# Reading the interface between TINF2 and a helical minibinder

An arginine projects from a helix of TINF2, part of the shelterin complex that protects telomeres, at the edge of a largely nonpolar patch. The starting design, a 69-residue minibinder, met this arginine with both its first helix and its C-terminal end.

TINF2 target: MATPPGAGPAALRFVAAASWQVVRGRCVEHFPRVLEFLRYLRAAAPGLVRYRHHERLCMGLKAKLVVELILQGRPWAQVLNALHHHFPESGPAVRDPKITKQDLRKISEAQETFCQQVKQLAEAPVDLASKLQELEQEYGETFLAAMEKLFFEYLCQLEKALPLLQAQQVLLVQNT

Starting binder: MTPLERKLHEALVDLLVEAILEDMPKEEVERKLDKILEKYAKESGGDPEFLEAMAKMAEAFRRAYRFLQ

Folding the sequences together gives this model.
């Protein structure tokens, strides 16, 4: 469900509605499509929400994806591959001067903490069953409800921005 | 989930999201959490089943906050 650059407001509303249904329905296997949409929005409209709002939402959806594989009992090789895919060791450098060093540090530390938690579980510790129960509680309905509300707030900002984007598209067409 | 439990859960989720969006200090998060828990404990009239559910929700809140902070 990729959203091409320069998509009009109607297309954005359609993708937003579909992504909303995925999150509300707790369709974790489809969270990658929501992440793709969020990546598009960040690139197209970086001022839509603050960096911490964007990164915390994305980080949470990615973490739930990995946790779901663990709770389903998937082979650890598959879990660790998903972990590396969603939390690459050397991600793109952030160069937006509006982003504080504190936000960058907190996000990086949270991601590293999660990655280490998963890697430690993959080593089959003696208390694995207890740790998996804690993981299920930590990424349960309270966590998912918070992600849903963060996404709702994100979509509220998108709706506020759509009239301006439509007006800008008309002006660009007239001047081309 | 009872209506009162649902209201408590909504209040906790709202606090969690506010804490993330405003980069709320840990001390302030704990104070607001305690006030919410005190309010709903009183509103429940000390109902043991409600207090047990509340304790589980508070634990879920603290776990989610630790990751999202």
């Amino acid at each position: 469900m990729a959203t091409p650059p320069g998509a009009g407001p109607a297309a954005l509303r359609f993708v937003a509605a579909a992504s909303w249904q995925v999150v509300r329905g707790r369709c974790v296997e489809h969270f990658p499509r929501v992440l793709e949409f969020l990546r598009y929005l960040r690139a197209a409209a970086p001022g839509l929400v603050r960096y911490r709002h964007h990164e915390r939402l994305c980080m949470g959806l990615k973490a739930k994806l990995v946790v779901e594989l663990i709770l389903q009992g998937r082979p650890w090789a598959q879990v660790l591959n998903a972990l590396h895919h969603h939390f690459p060791e050397s991600g793109p450098a952030v160069r937006d001067p509006k982003i504080t060093k504190q936000d960058l540090r907190k996000i990086s530390e949270a991601q590293e903490t999660f990655c280490q938690q998963v890697k430690q579980l993959a080593e089959a510790p003696v208390d694995l069953a207890s740790k998996l129960q804690e993981l299920e509680q930590e990424y349960g309905e309270t966590f998912l409800a918070a992600m849903e509300k963060l996404f709702f707030e994100y979509l509220c900002q998108l709706e506020k921005a759509l009239p301006l984007l439509q007006a800008q598209q008309v002006l660009l067409v007239q001047n081309t | 989930m009872t209506p009162l439990e649902r209201k408590l859960h909504e209040a906790l989720v709202d606090l969690l999201v506010e804490a993330i969006l405003e980069d709320m200090p840990k001390e302030e998060v704990e104070r607001k959490l305690d006030k919410i828990l005190e309010k709903y404990a009183k509103e429940s009239g000390g109902d043991p089943e409600f207090l047990e559910a509340m304790a589980k929700m508070a634990e879920a809140f603290r776990r989610a906050y630790r990751f999202l902070q």

Every structure and outcome here is a computed prediction, untested by experiment.

The arginine was target Arg56. Binder helix 1 laid Val13, Leu16, Val17, Ile20 and Leu21 along a target strip that included Ala145, Ala146 and Leu150, while helix 3 set Ala64, Phe67 and Leu68 against target Phe143. Each mutant was compared with the parent, the best design up to that point. All edits were to the binder.

## 1. D34S

D34S was computed to be strongly unfavorable. Binder Asp34, on helix 2, had no stable contact with TINF2, yet the mutant could not be placed with confidence. The contacts did not explain this, though serine may have weakened the helix.

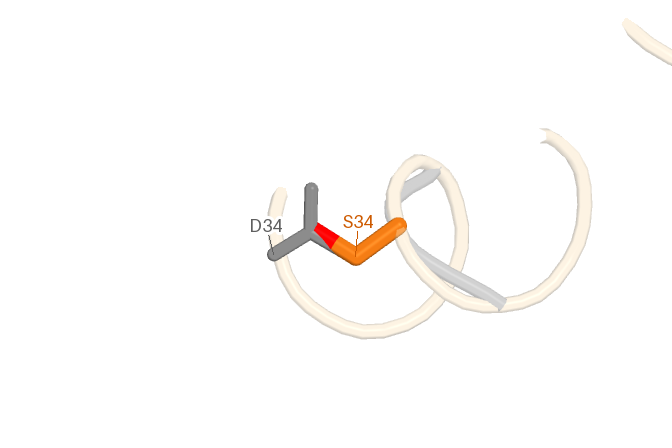
D34S laid onto the parent's pose, with the old side chain gray and the new one orange; target residues, blue in these close-ups, are too distant to appear. Here and below, any dashes link polar atoms that lie close in one sampled model; the text counts only contacts that most of the models share.

## 2. H9F/P48E

With H9F/P48E, the design came out far behind in the prediction. Binder His9, on helix 1, had hydrogen-bonded to target Thr142, which a phenylalanine side chain cannot do, while Pro48 on helix 3 had no persistent target contact. No reliable pose emerged, and either edit could have been responsible.

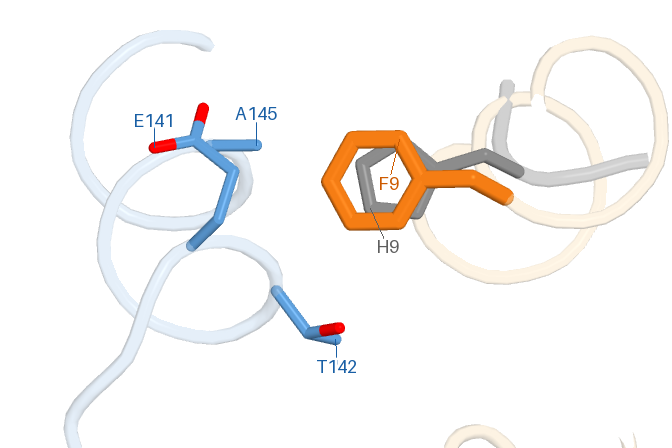
H9F beside target Glu141, Thr142 and Ala145.

## 3. V13F/L16A

The pair V13F/L16A was computed to be highly unfavorable. On binder helix 1, Val13 had rested on target Ala145 and Ala146, and Leu16 on Ala146. The mutant's placement was uncertain. Alanines let a partner helix approach closely, so a ring at 13 may have crowded the interface, or shortening 16 may have left a gap.

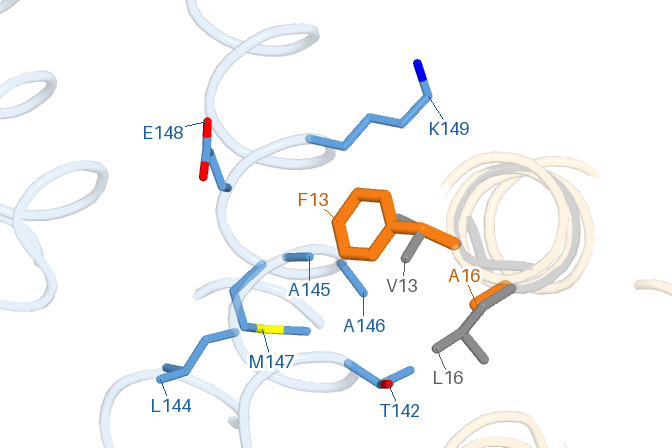
V13F/L16A laid onto the parent's pose, near target Ala145, Ala146 and Lys149.

## 4. L21F/A64I

L21F/A64I came out behind in the prediction. Binder Leu21, late in helix 1, had lain against target His53 and Leu150, with backbone hydrogen bonds to Arg50 and Arg52. Ala64 on helix 3 had touched target Phe143. Both edits added bulk where the surfaces already met, a possible reason why no dependable pose was found.

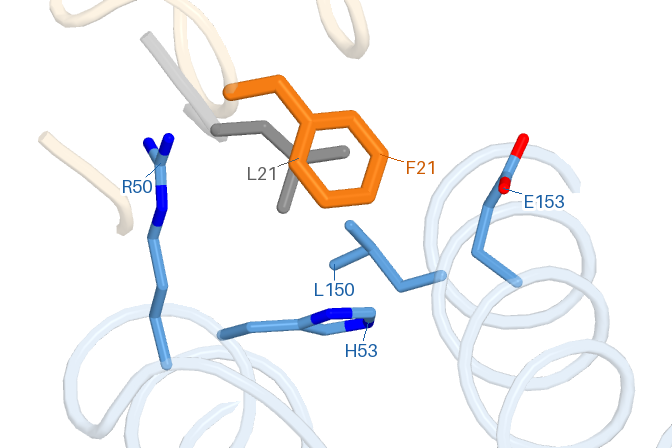
L21F among target Arg50, His53 and Leu150.

## 5. D14R/I20R

For D14R/I20R, the computed effect was large and unfavorable. Binder Asp14 had formed a salt bridge with target Lys149, and Ile20 had nestled against target Arg56 and Leu150. The mutant had no trustworthy pose. Each new arginine on helix 1 would have faced a positive residue, so repulsion was plausible at either site.

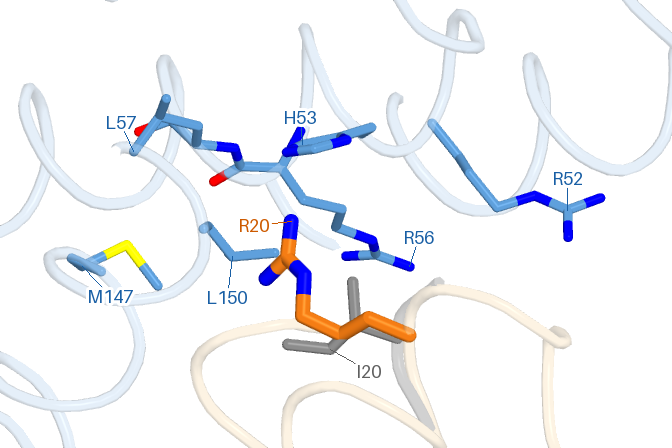
I20R laid onto the parent's pose, near target Arg52, Arg56 and Leu150.

## 6. H9M/L16Y

H9M/L16Y was computed to be unfavorable. Methionine replaced the binder histidine that bonded to target Thr142, and tyrosine put a large ring with a hydroxyl where Leu16 had covered target Ala146. The pose was unresolved. Both smaller and larger replacements for Leu16 had now lost, but neither was tested alone.

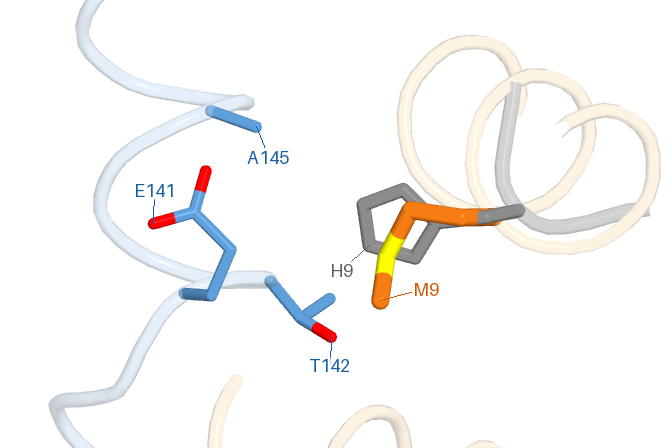
H9M next to target Glu141, Thr142 and Ala145.

## 7. I20F/F61K

The prediction put I20F/F61K behind the parent. Phenylalanine kept binder position 20 nonpolar but changed the shape offered to target Arg56 and Leu150. Phe61 on helix 3 had only grazed target Thr142, so a lysine there may have disturbed the binder's own core. With no credible pose, neither edit could be singled out.

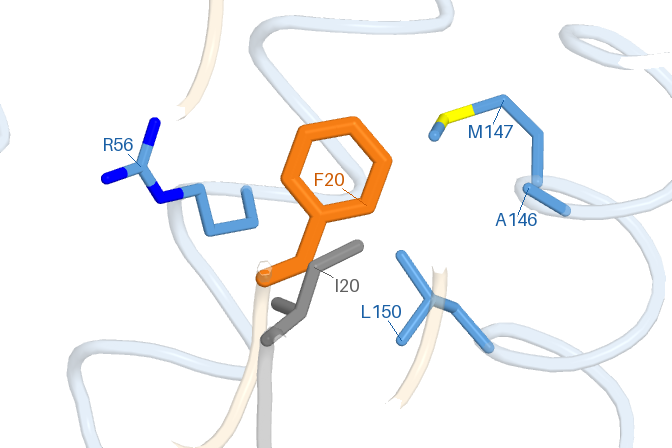
I20F with target Arg56, Ala146, Met147 and Leu150.

## 8. D14E

On its own, D14E was computed to be unfavorable. Glutamate kept the charge with which binder Asp14 had paired with target Lys149, but the complex was no longer confidently modelled. Charge alone apparently was not enough, and the shorter reach of aspartate may have mattered.

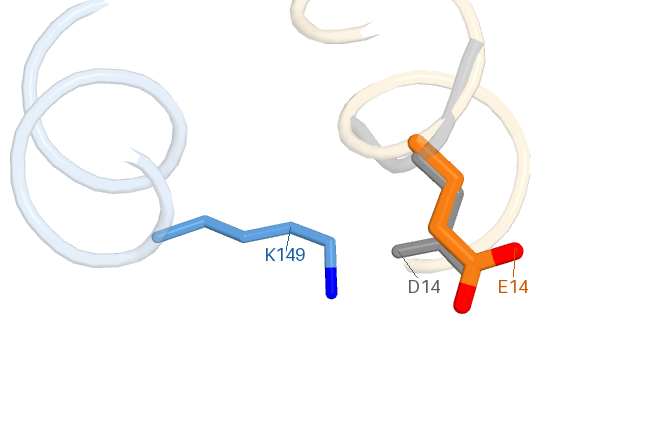
D14E opposite target Lys149.

## 9. V13M

V13M came out behind in the prediction, again without a secure pose. Binder Val13 had sat directly on target Ala145 and Ala146. Taken with the earlier phenylalanine mutant, this single edit suggested that the flat patch suited a compact side chain better than a long or bulky one.

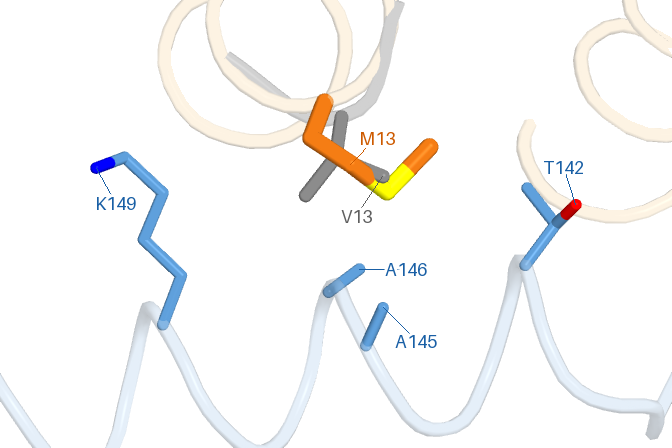
V13M facing target Thr142, Ala145, Ala146 and Lys149.

## 10. H9S

H9S was computed to be about neutral, and the parent was kept. Binder Ser9 lost the hydrogen bond to target Thr142 and found no lasting substitute. That bond therefore seemed dispensable, and its loss alone was unlikely to explain the earlier mutants carrying phenylalanine or methionine here.

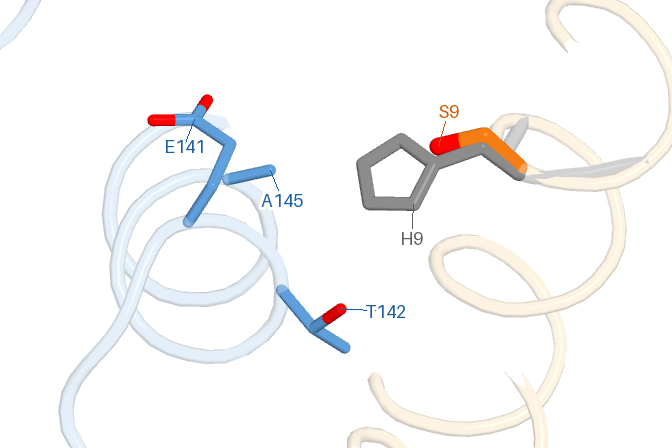
H9S near target Glu141, Thr142 and Ala145.

## 11. K32R/E49A

K32R/E49A came out far ahead in the prediction and became the parent. Neither binder position, 32 on helix 2 or 49 on helix 3, held a contact with TINF2 before or after, so the contacts offered no explanation. Alanine favors helices and the pair made the binder less negative, but any such benefit was conjecture, and the credit could not be divided.

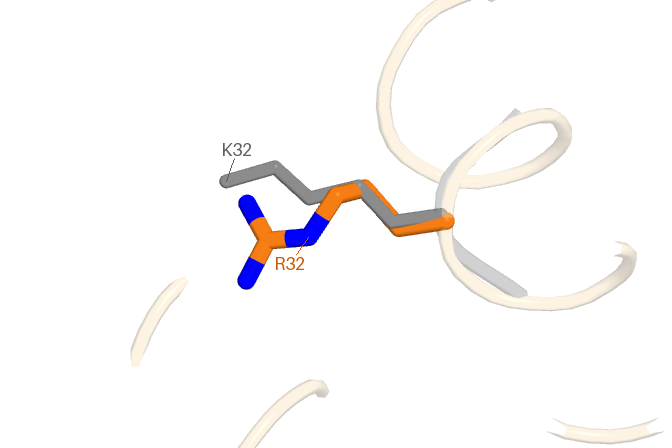
K32R, with no target residue close enough to be drawn.

## 12. F61M

The single edit F61M was computed to be strongly favorable and was carried forward. Binder Met61 only brushed target Thr142, as phenylalanine had, and binder Arg63 lost its packing against target Glu134. Neither observation accounted for the gain. A flexible nonpolar side chain may have let the binder's helices settle together better.

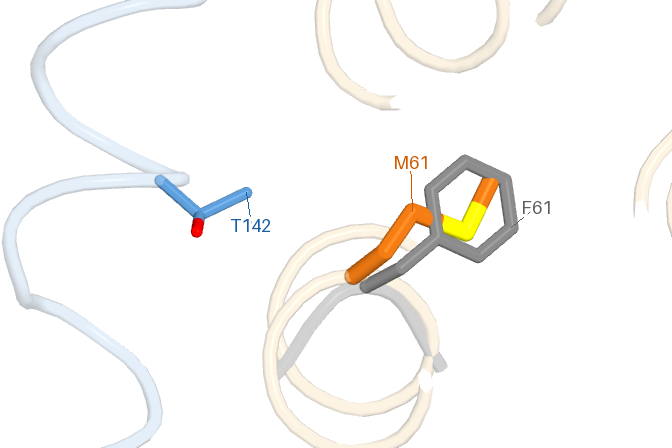
F61M near target Thr142.

## 13. L68F

With L68F, the design came out ahead in the prediction, giving a new parent. Binder Leu68, at the end of helix 3, had packed against target Phe143 and Met147 and made a backbone hydrogen bond to Arg56. Phe68 kept the nonpolar contacts and lay against Arg56 in place of that bond. The arginine also gained a hydrogen bond to the backbone of binder Ile20 and a salt bridge with Asp23. A broad ring probably suited a recess lined by aromatic, methionine and arginine side chains.

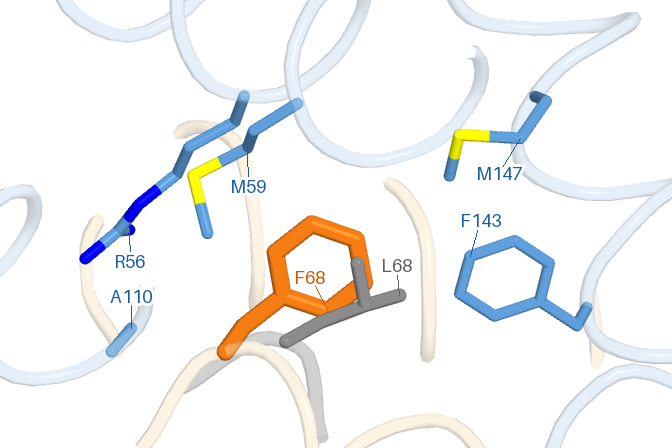
L68F among target Arg56, Met59, Phe143 and Met147.

## 14. P48E

P48E left the prediction essentially level and was not adopted. Neither proline nor glutamate at this binder position engaged TINF2. That cast some suspicion on H9F in the second mutant, although the parent had since changed.

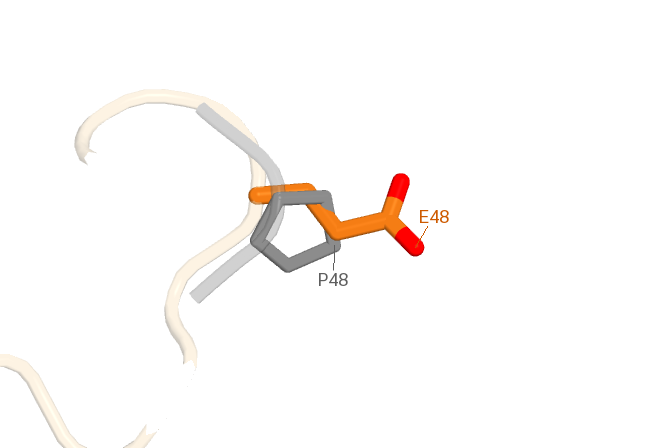
P48E, with no target residue within drawing range.

## 15. A60T/F67Y

The computed effect of A60T/F67Y was negligible, so the parent stayed. Binder Ala60 had skimmed target Thr142, whereas Thr60 touched and hydrogen-bonded to target Gln137. Tyr67 kept the contacts of Phe67 with target Met59, Ala63, Phe114, Tyr139 and Phe143, lost Gly60, and bonded to the Met59 backbone. Target Arg56 regained its bond to the backbone of binder residue 68 and gave up those to Ile20 and Asp23. The new polar contacts may merely have offset these losses and the cost of removing water from hydroxyls.

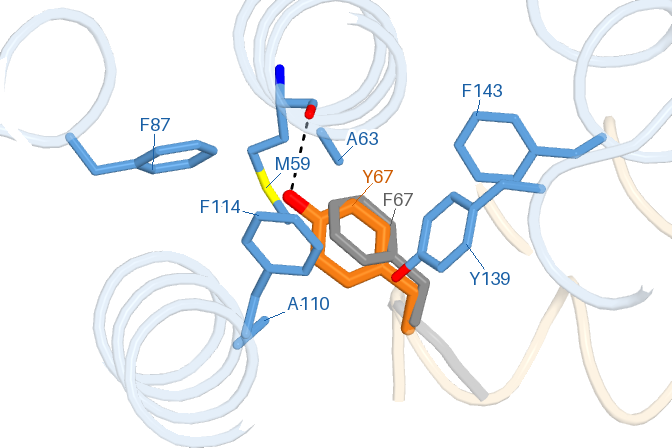
F67Y surrounded by target Met59, Ala63, Phe114, Tyr139 and Phe143.

## 16. E22M/R63K

E22M/R63K came out neither ahead nor behind in the prediction and was set aside. Binder Glu22 had formed a salt bridge with target Arg50, whereas Met22 scarcely reached Arg52. Lys63 kept the contacts of Arg63 with target Gln137 and Glu138 and added a salt bridge to Glu134. Target Arg56 switched partners as in the previous mutant. The gains and losses may have cancelled, or these polar pairings may each have counted for little.

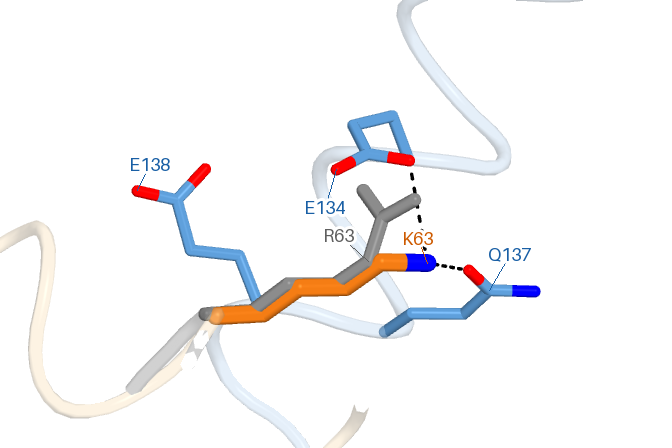
R63K alongside target Glu134, Gln137 and Glu138.

## The best design

The best design came from mutant 13 and carried K32R/E49A/F61M/L68F. It came out far ahead of the start, with a confidently predicted interface.

Final binder: MTPLERKLHEALVDLLVEAILEDMPKEEVERRLDKILEKYAKESGGDPAFLEAMAKMAEAMRRAYRFFQ

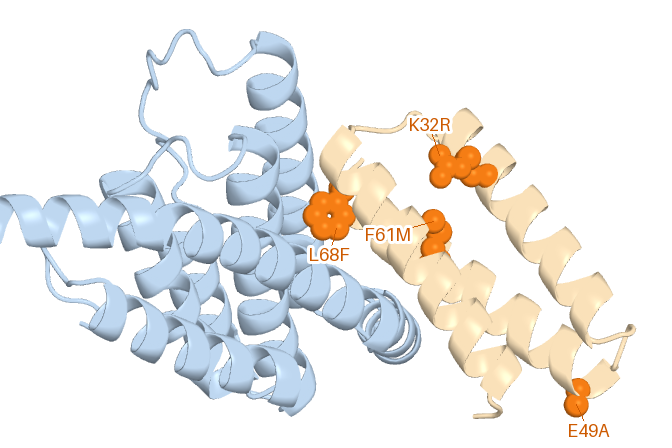
The final complex, with TINF2 pale blue, the binder pale orange and side chains that differ from the start as orange spheres.

## What TINF2 wants from a binder

The predictions favored aromatic residues at the end of binder helix 3. Phe67 occupied the pocket around target Met59, Phe114, Tyr139 and Phe143, where tyrosine also seemed tolerated, and Phe68 outdid leucine against Arg56, Phe143 and Met147. Small Ala64 sat beside them.

On helix 1, they favored keeping aliphatic Val13, Leu16, Val17, Ile20 and Leu21 against the target strip from Ala145 to Leu150, and Asp14 opposite Lys149. The evidence was most direct at 13 and 14, since 16, 20 and 21 changed only in pairs and 17 never changed. Extra bulk along this strip, a longer acid at 14, and positive charge facing target Lys149 or Arg56 all appeared best avoided.

At the rim, the final model matched binder Glu22 and Asp23 with basic target residues, and Arg63 and Arg66 with the region around Glu138, though trading polar contacts brought no computed gain. The largest predicted gains came from K32R/E49A and F61M, which hardly met the target, while D34S was costly from a distance. The helices supporting the interface therefore seemed to deserve as much care as the contacts themselves.